A nanobody against a choline-binding protein

The target was a choline-binding protein from Ligilactobacillus salivarius, or possibly one domain of it: MTIGEKYIPTQDKVVWYSDDGTMLYGWQNIDGKVYYFDKVTGKMTVGQKNIGGHWYLFDSKGVMQRGFQYISYQNKTVYYNKDGWMLYGHQLINGKKYYFNTITGAKE

The starting binder was a nanobody: QLQLVESGGGLVQAGGSMRLSCAASRNVDLESVGWHRQAPGKQRELVAKIYLEYPHYADSVKGRFTISRDNTKNTVYLQMNSLKVEDTAVYYCAARLYDEEYLYWGQGTQVTVSS

The site lay mostly on strands and loops. Target Glu5, Tyr7, Pro9, Asp12, Lys13 and Val14 formed one patch, met chiefly by the binder's CDR2 loop, and Lys43, Val46, Gly47, Gln48, Asp59, Ser60 and the helical Tyr73 formed another. Residues are numbered sequentially along each chain, without an antibody scheme. All structures and outcomes here were computed rather than measured, so every effect on binding is a prediction. Each mutant was made from, and compared with, the incumbent, the best design up to that point.

The takeaway for L52Y+Y54A+R96N+Y98D was that predicted binding deteriorated sharply. Binder Leu52 and Tyr98 had rested on target Val46, Tyr54 had hydrogen-bonded to target Glu5, and Arg96 had formed a salt bridge with target Asp12. With both patches disturbed, the mutant could not be placed reliably, and no single mutation could be blamed.

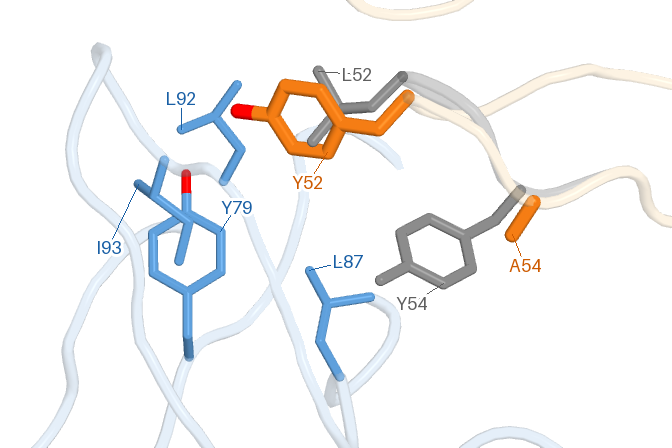
L52Y and Y54A, with the old binder laid onto the new pose, old side chains in gray, new ones in orange, and target Tyr79, Leu87, Leu92 and Ile93 in blue. The close-ups each come from a single predicted structure, whose polar contacts are dashed; only those that persist from model to model count as bonds in the text.

E31D left the binder on par with the incumbent in the predictions. Binder Glu31 had formed a salt bridge with target Lys43, whereas the shorter aspartate kept no lasting contact. That bridge apparently contributed little, and the mutation was not adopted.

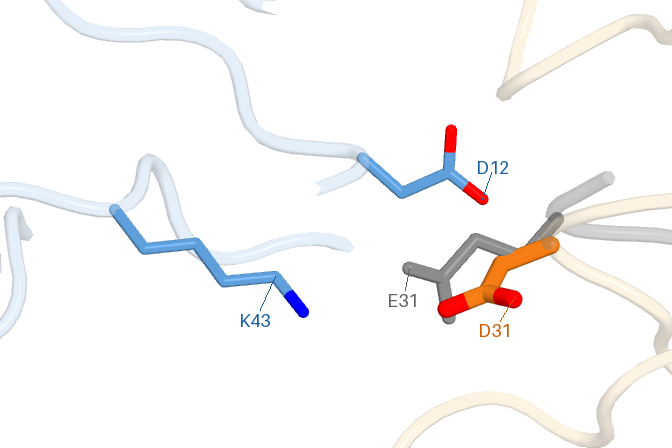
E31D, with target Asp12 and Lys43.

Mutant E53Y, assessed against the target, showed essentially no change in computed affinity. Binder Glu53 had only grazed target Ser60 and Lys61. The tyrosine lay against both, but the added contact brought no evident benefit, and the incumbent stayed.

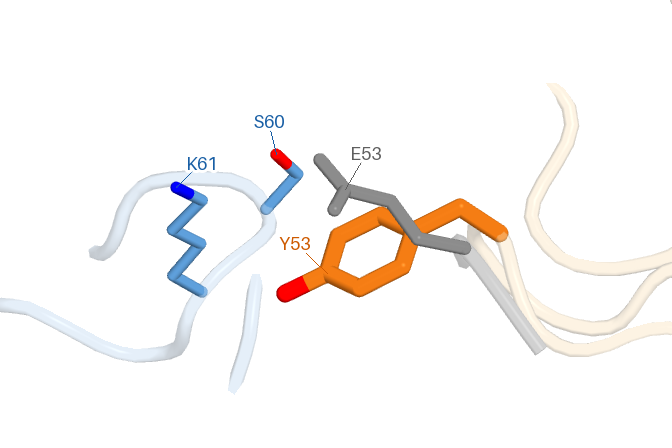
E53Y, with target Ser60 and Lys61.

For N27L+S32R+Y51N+H56I, modelled binding deteriorated greatly. The mutations removed the binder's Tyr51 ring from target Tyr7, Asp12, Lys13 and Val14, its His56 ring from target Pro9, and its Ser32 hydrogen bond to target Asp12. No dependable pose remained, perhaps because so much of one patch had lost its partners.

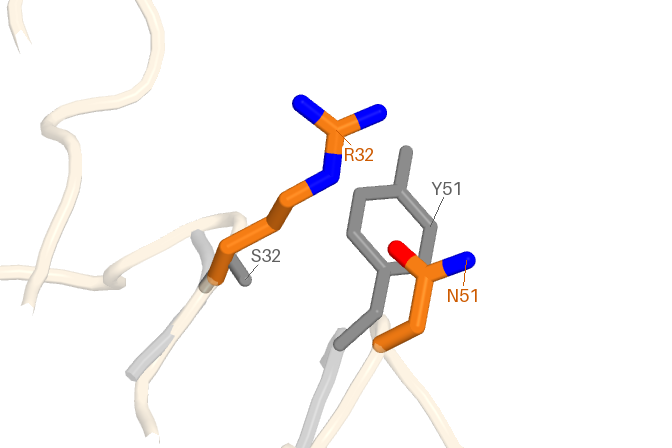
Y51N and S32R, with the old binder laid onto the new pose.

S32V was predicted to make a better binder, and this mutant became the incumbent. Binder Ser32 had hydrogen-bonded to target Asp12, which the valine merely brushed. The contacts did not explain the gain, though the hydroxyl may have been dispensable because binder Lys49 and Arg96 already paired with that carboxylate.

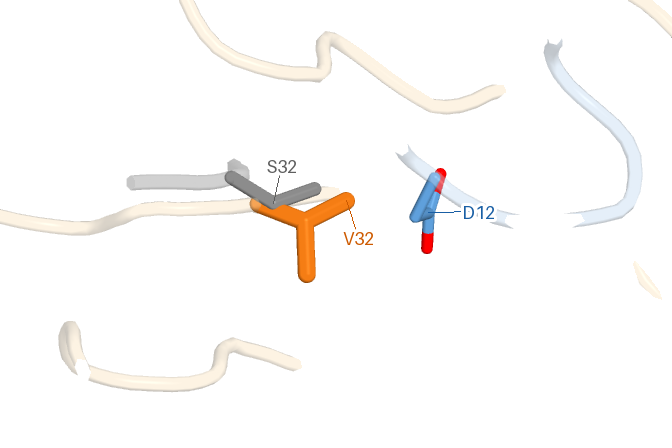
S32V, with target Asp12.

Mutant R96K showed about the same computed affinity and was not kept. Binder Arg96 had bridged to target Asp12, whereas the lysine sat near the like charge of target Lys43. Binder Val32 meanwhile settled against target Asp12, which may have offset an otherwise unfavorable exchange.

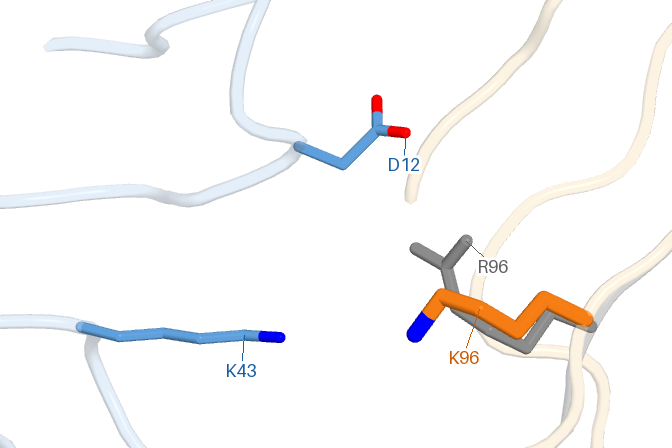
R96K, with target Asp12 and Lys43.

The result for D29V+K49Y+Y51E+L52W was a steep decline in predicted binding. Binder Lys49 had held target Asp12 by a salt bridge and the backbone of target Pro9 by a hydrogen bond. Removing that positive charge while turning binder Tyr51 into an acid plausibly set up repulsion with the target aspartate, but the pose was too uncertain to confirm this or to separate the mutations.

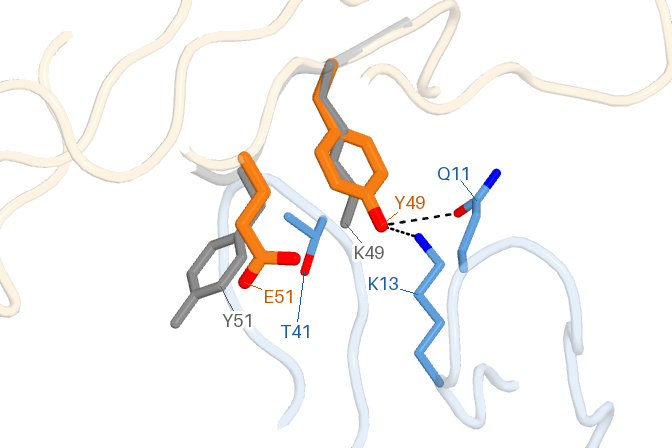
Y51E and K49Y, with the old binder laid onto the new pose and target Gln11, Lys13 and Thr41 drawn.

L30Y+E31D+E53R+P55T gave a binder expected to surpass the incumbent, and the whole set was carried forward. Binder Leu30 had made no steady contact, but Tyr30 spread across target Val46, Gly47, Ser60 and Tyr73. The charge reversal at binder position 53 traded a salt bridge with target Lys61, present in the incumbent, for one with target Glu5. Binder Asp31 let go of target Lys43, Tyr51 lost its hydrogen bond to the target backbone at Asp12, and position 55 stayed marginal. The new ring and bridge were plausible sources of the gain, although this mutant isolated neither.

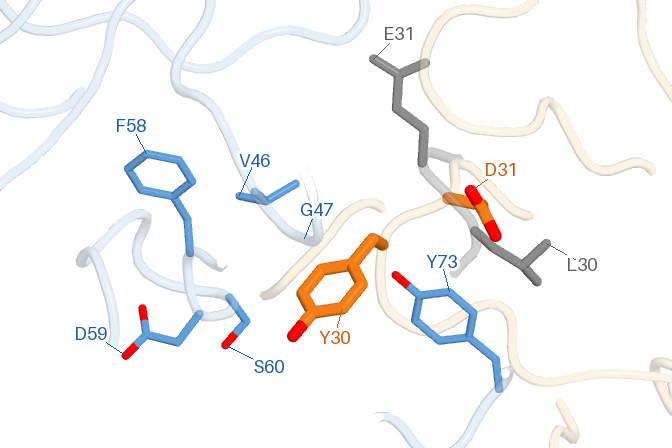
L30Y and E31D, with the old binder laid onto the new pose and target Val46, Gly47, Ser60 and Tyr73 among the residues drawn.

Mutant Y51I, set against the target, showed a loss in predicted affinity. Isoleucine kept binder Tyr51's contacts with target Tyr7 and Asp12 but gave up those with Lys13 and Val14. A branched aliphatic chain seemingly could not cover the strand as a broad ring did.

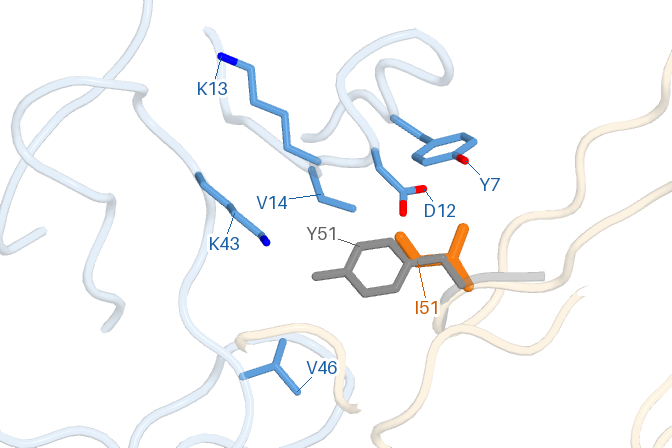
Y51I, with target Tyr7, Asp12, Lys13 and Val14.

The takeaway for Y102R was that computed binding improved, and the mutation was retained. Neither residue at this CDR3 position touched the target steadily. Elsewhere, binder Arg26 replaced Asn27 against target Tyr73, binder Tyr30 reached target Asp59, binder Tyr98 shifted from target Lys43 to Gly47, and binder Asp99 lost a salt bridge with target Lys49. The benefit was presumably indirect, and these mixed changes did not clearly account for it.

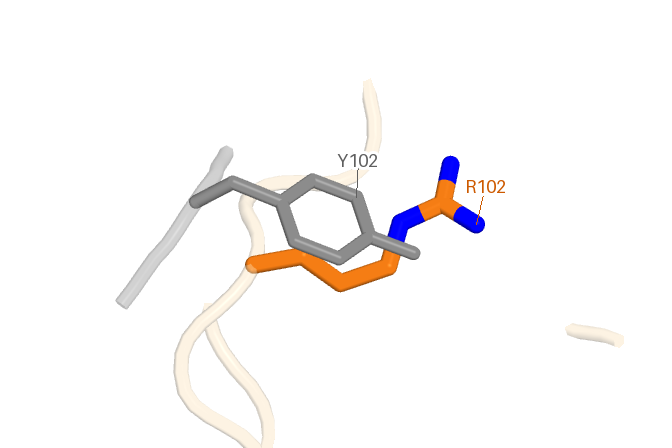
Y102R, with no target residue near enough to draw.

Y30S was predicted to make a much poorer binder. Binder Tyr30 had covered target Val46, Gly47, Asp59 and Ser60, of which serine reached only Val46. Binder Tyr98 also lost its contact with target Gly47 and a hydrogen bond to the backbone of target Gln48. This suggested that the ring at position 30 both filled the patch and steadied CDR3 there.

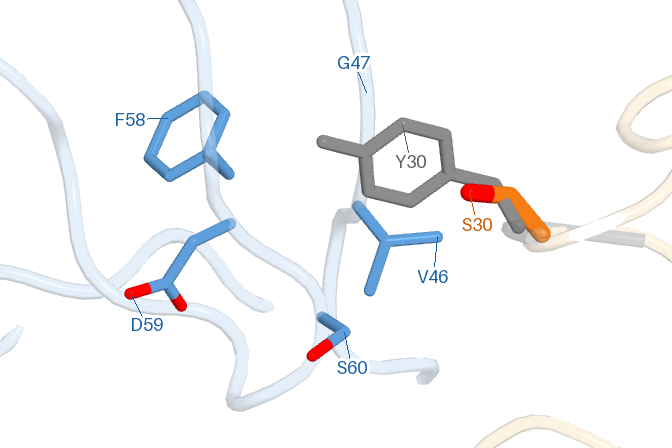
Y30S, with target Val46, Gly47, Asp59 and Ser60.

Mutant Y51A lost modelled affinity. Binder Tyr51 had lain across target Tyr7, Asp12 and Lys13, and alanine retained only Tyr7. As with isoleucine, reduced coverage was the probable cause.

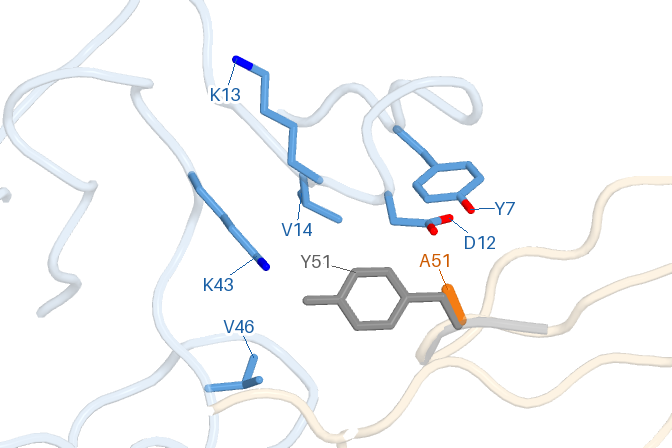
Y51A, with target Tyr7, Asp12 and Lys13.

For R26L+Y30Q+Y54F+Y98V, predicted binding fell steeply. Binder Leu26 no longer met target Tyr73, Gln30 only skimmed its patch, and Phe54 kept the ring contacts but lacked the hydroxyl for target Glu5. Binder Val98 scarcely reached target Val46 and forfeited hydrogen bonds to target Gln48 and Tyr73. Losing the rings around Val46 probably mattered, though the individual costs were unresolved.

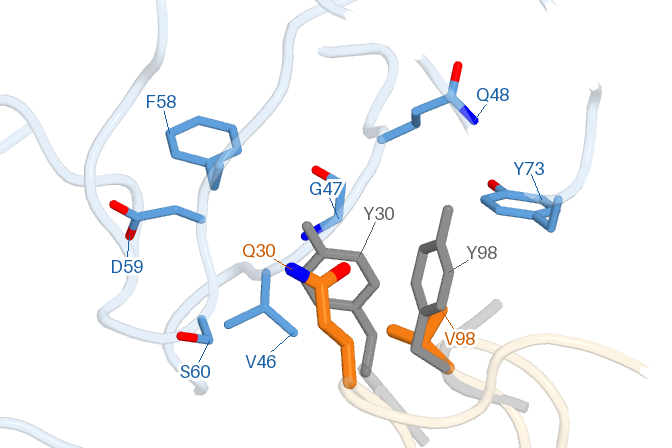
Y30Q and Y98V, with target Val46, Gly47, Gln48, Ser60 and Tyr73.

L52S yielded a binder expected to be weaker than the incumbent. Binder Leu52 had nestled against target Val46 and Ser60. Serine instead hydrogen-bonded to the Ser60 backbone, and binder Tyr51 slipped off target Asp12. The polar bond apparently did not repay the lost nonpolar contact.

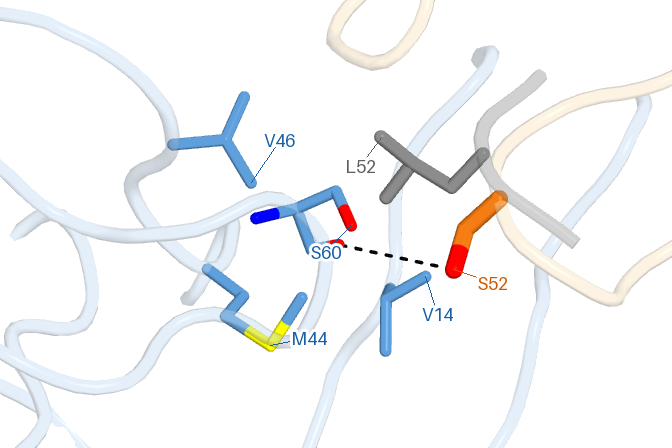
L52S, with target Val14, Met44, Val46 and Ser60.

Mutant D29E+E100N showed a gain in computed affinity and became the incumbent. Neither binder position had made a steady contact, and afterward Glu29 only grazed target Ser60 while Asn100 remained unengaged. Binder Arg96 added close contact with target Asp12. Removing an acid from CDR3 might have helped it do so, but the contacts left the gain largely unexplained.

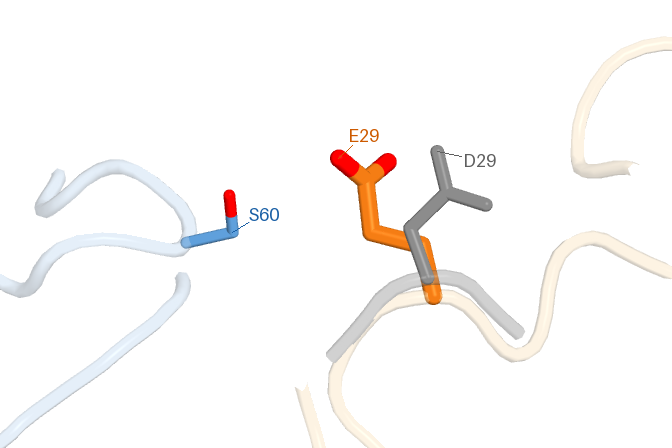
D29E, with target Ser60.

The result for Y98I was that predicted binding deteriorated. Binder Tyr98 had lain on target Val46 and Gly47 and hydrogen-bonded to the Gln48 backbone. Isoleucine kept only Val46, and binder Arg96 loosened against target Asp12. Glycine leaves the backbone exposed, a surface that probably suited a flat ring better.

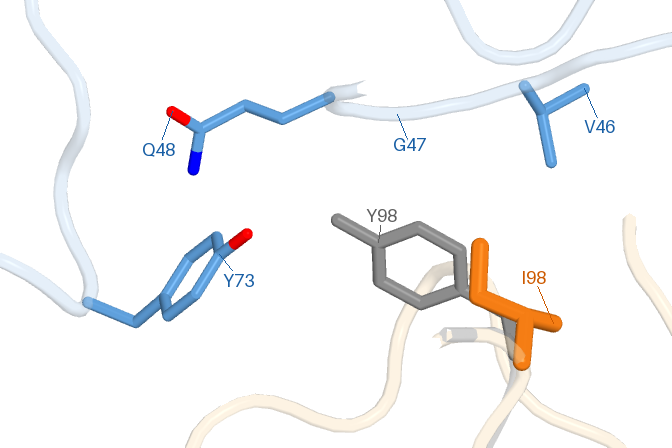
Y98I, with target Val46, Gly47 and Gln48.

Y54E made a poorer binder in the predictions. Binder Tyr54 had hydrogen-bonded to target Glu5 while resting on Glu5, Tyr7 and Val14. Glutamate kept only the Tyr7 contact and brought its negative charge close to Glu5, so repulsion probably compounded the lost packing.

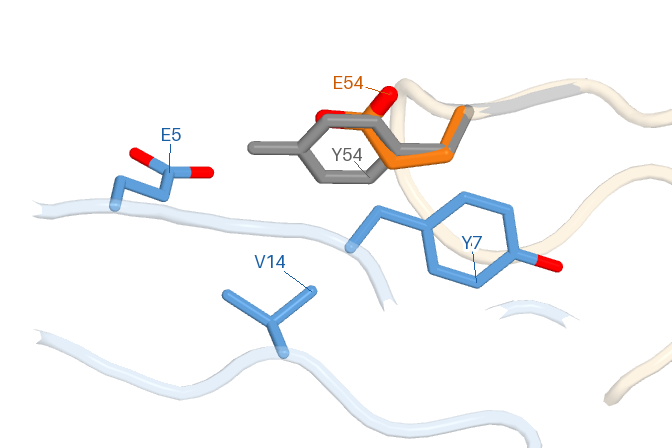
Y54E, with target Glu5, Tyr7 and Val14.

Mutant Y30L+V32L+L52G+Y98F showed a loss in modelled affinity. Binder Leu30 held target Val46 and Ser60 but not Gly47 or Asp59, binder Leu32 still met target Asp12, and Gly52 made no lasting contact. Binder Phe98 lay on target Val46, Gly47 and Tyr73 without the Gln48 hydrogen bond, and binder Tyr51 drew away from target Asp12 and Lys13. The cost could have been shared among several of these changes.

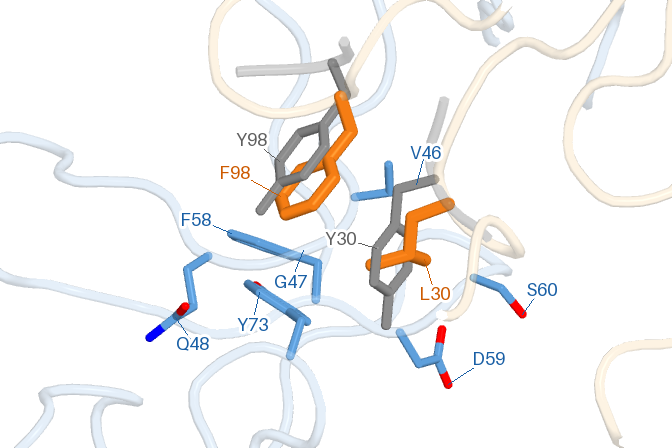
Y30L and Y98F, with target Val46, Gly47, Gln48, Ser60 and Tyr73.

The best design carried D29E+L30Y+E31D+S32V+E53R+P55T+E100N+Y102R, had a confidently modelled interface, and was predicted to bind far better than the starting nanobody.

Its sequence was: QLQLVESGGGLVQAGGSMRLSCAASRNVEYDVVGWHRQAPGKQRELVAKIYLRYTHYADSVKGRFTISRDNTKNTVYLQMNSLKVEDTAVYYCAARLYDNERLYWGQGTQVTVSS

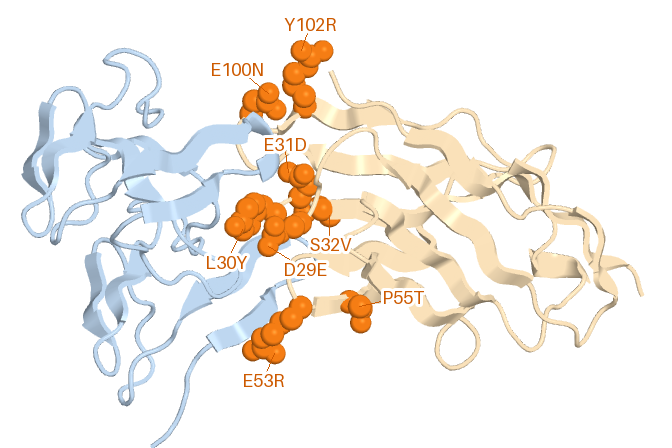
The final complex, with the target in pale blue, the binder in pale orange, and side chains that differ from the start as orange spheres.

The predictions favored a binder that laid tyrosines across both patches. Binder Tyr30 and Tyr98 covered target Val46 and Gly47, with the nonpolar Leu52 also on Val46, while binder Tyr51 and Tyr54 covered the strands around target Tyr7 and His56 met target Pro9. The hydroxyls at binder positions 54 and 98 found partners, although their worth was never tested alone. Positive side chains faced the target's acids, binder Lys49 and Arg96 at Asp12 and binder Arg53 at Glu5, and lysine was tolerated at position 96. Valine was preferred to serine at binder position 32, and arginine to tyrosine at 102, for reasons that remained unclear, while the salt bridge to target Lys43 appeared optional.

The predictions disfavored smaller or aliphatic replacements for the rings at binder positions 30, 51 and 98, a small polar residue at 52, an acid at 54 beside target Glu5, and the replacement of several of these anchoring residues at once.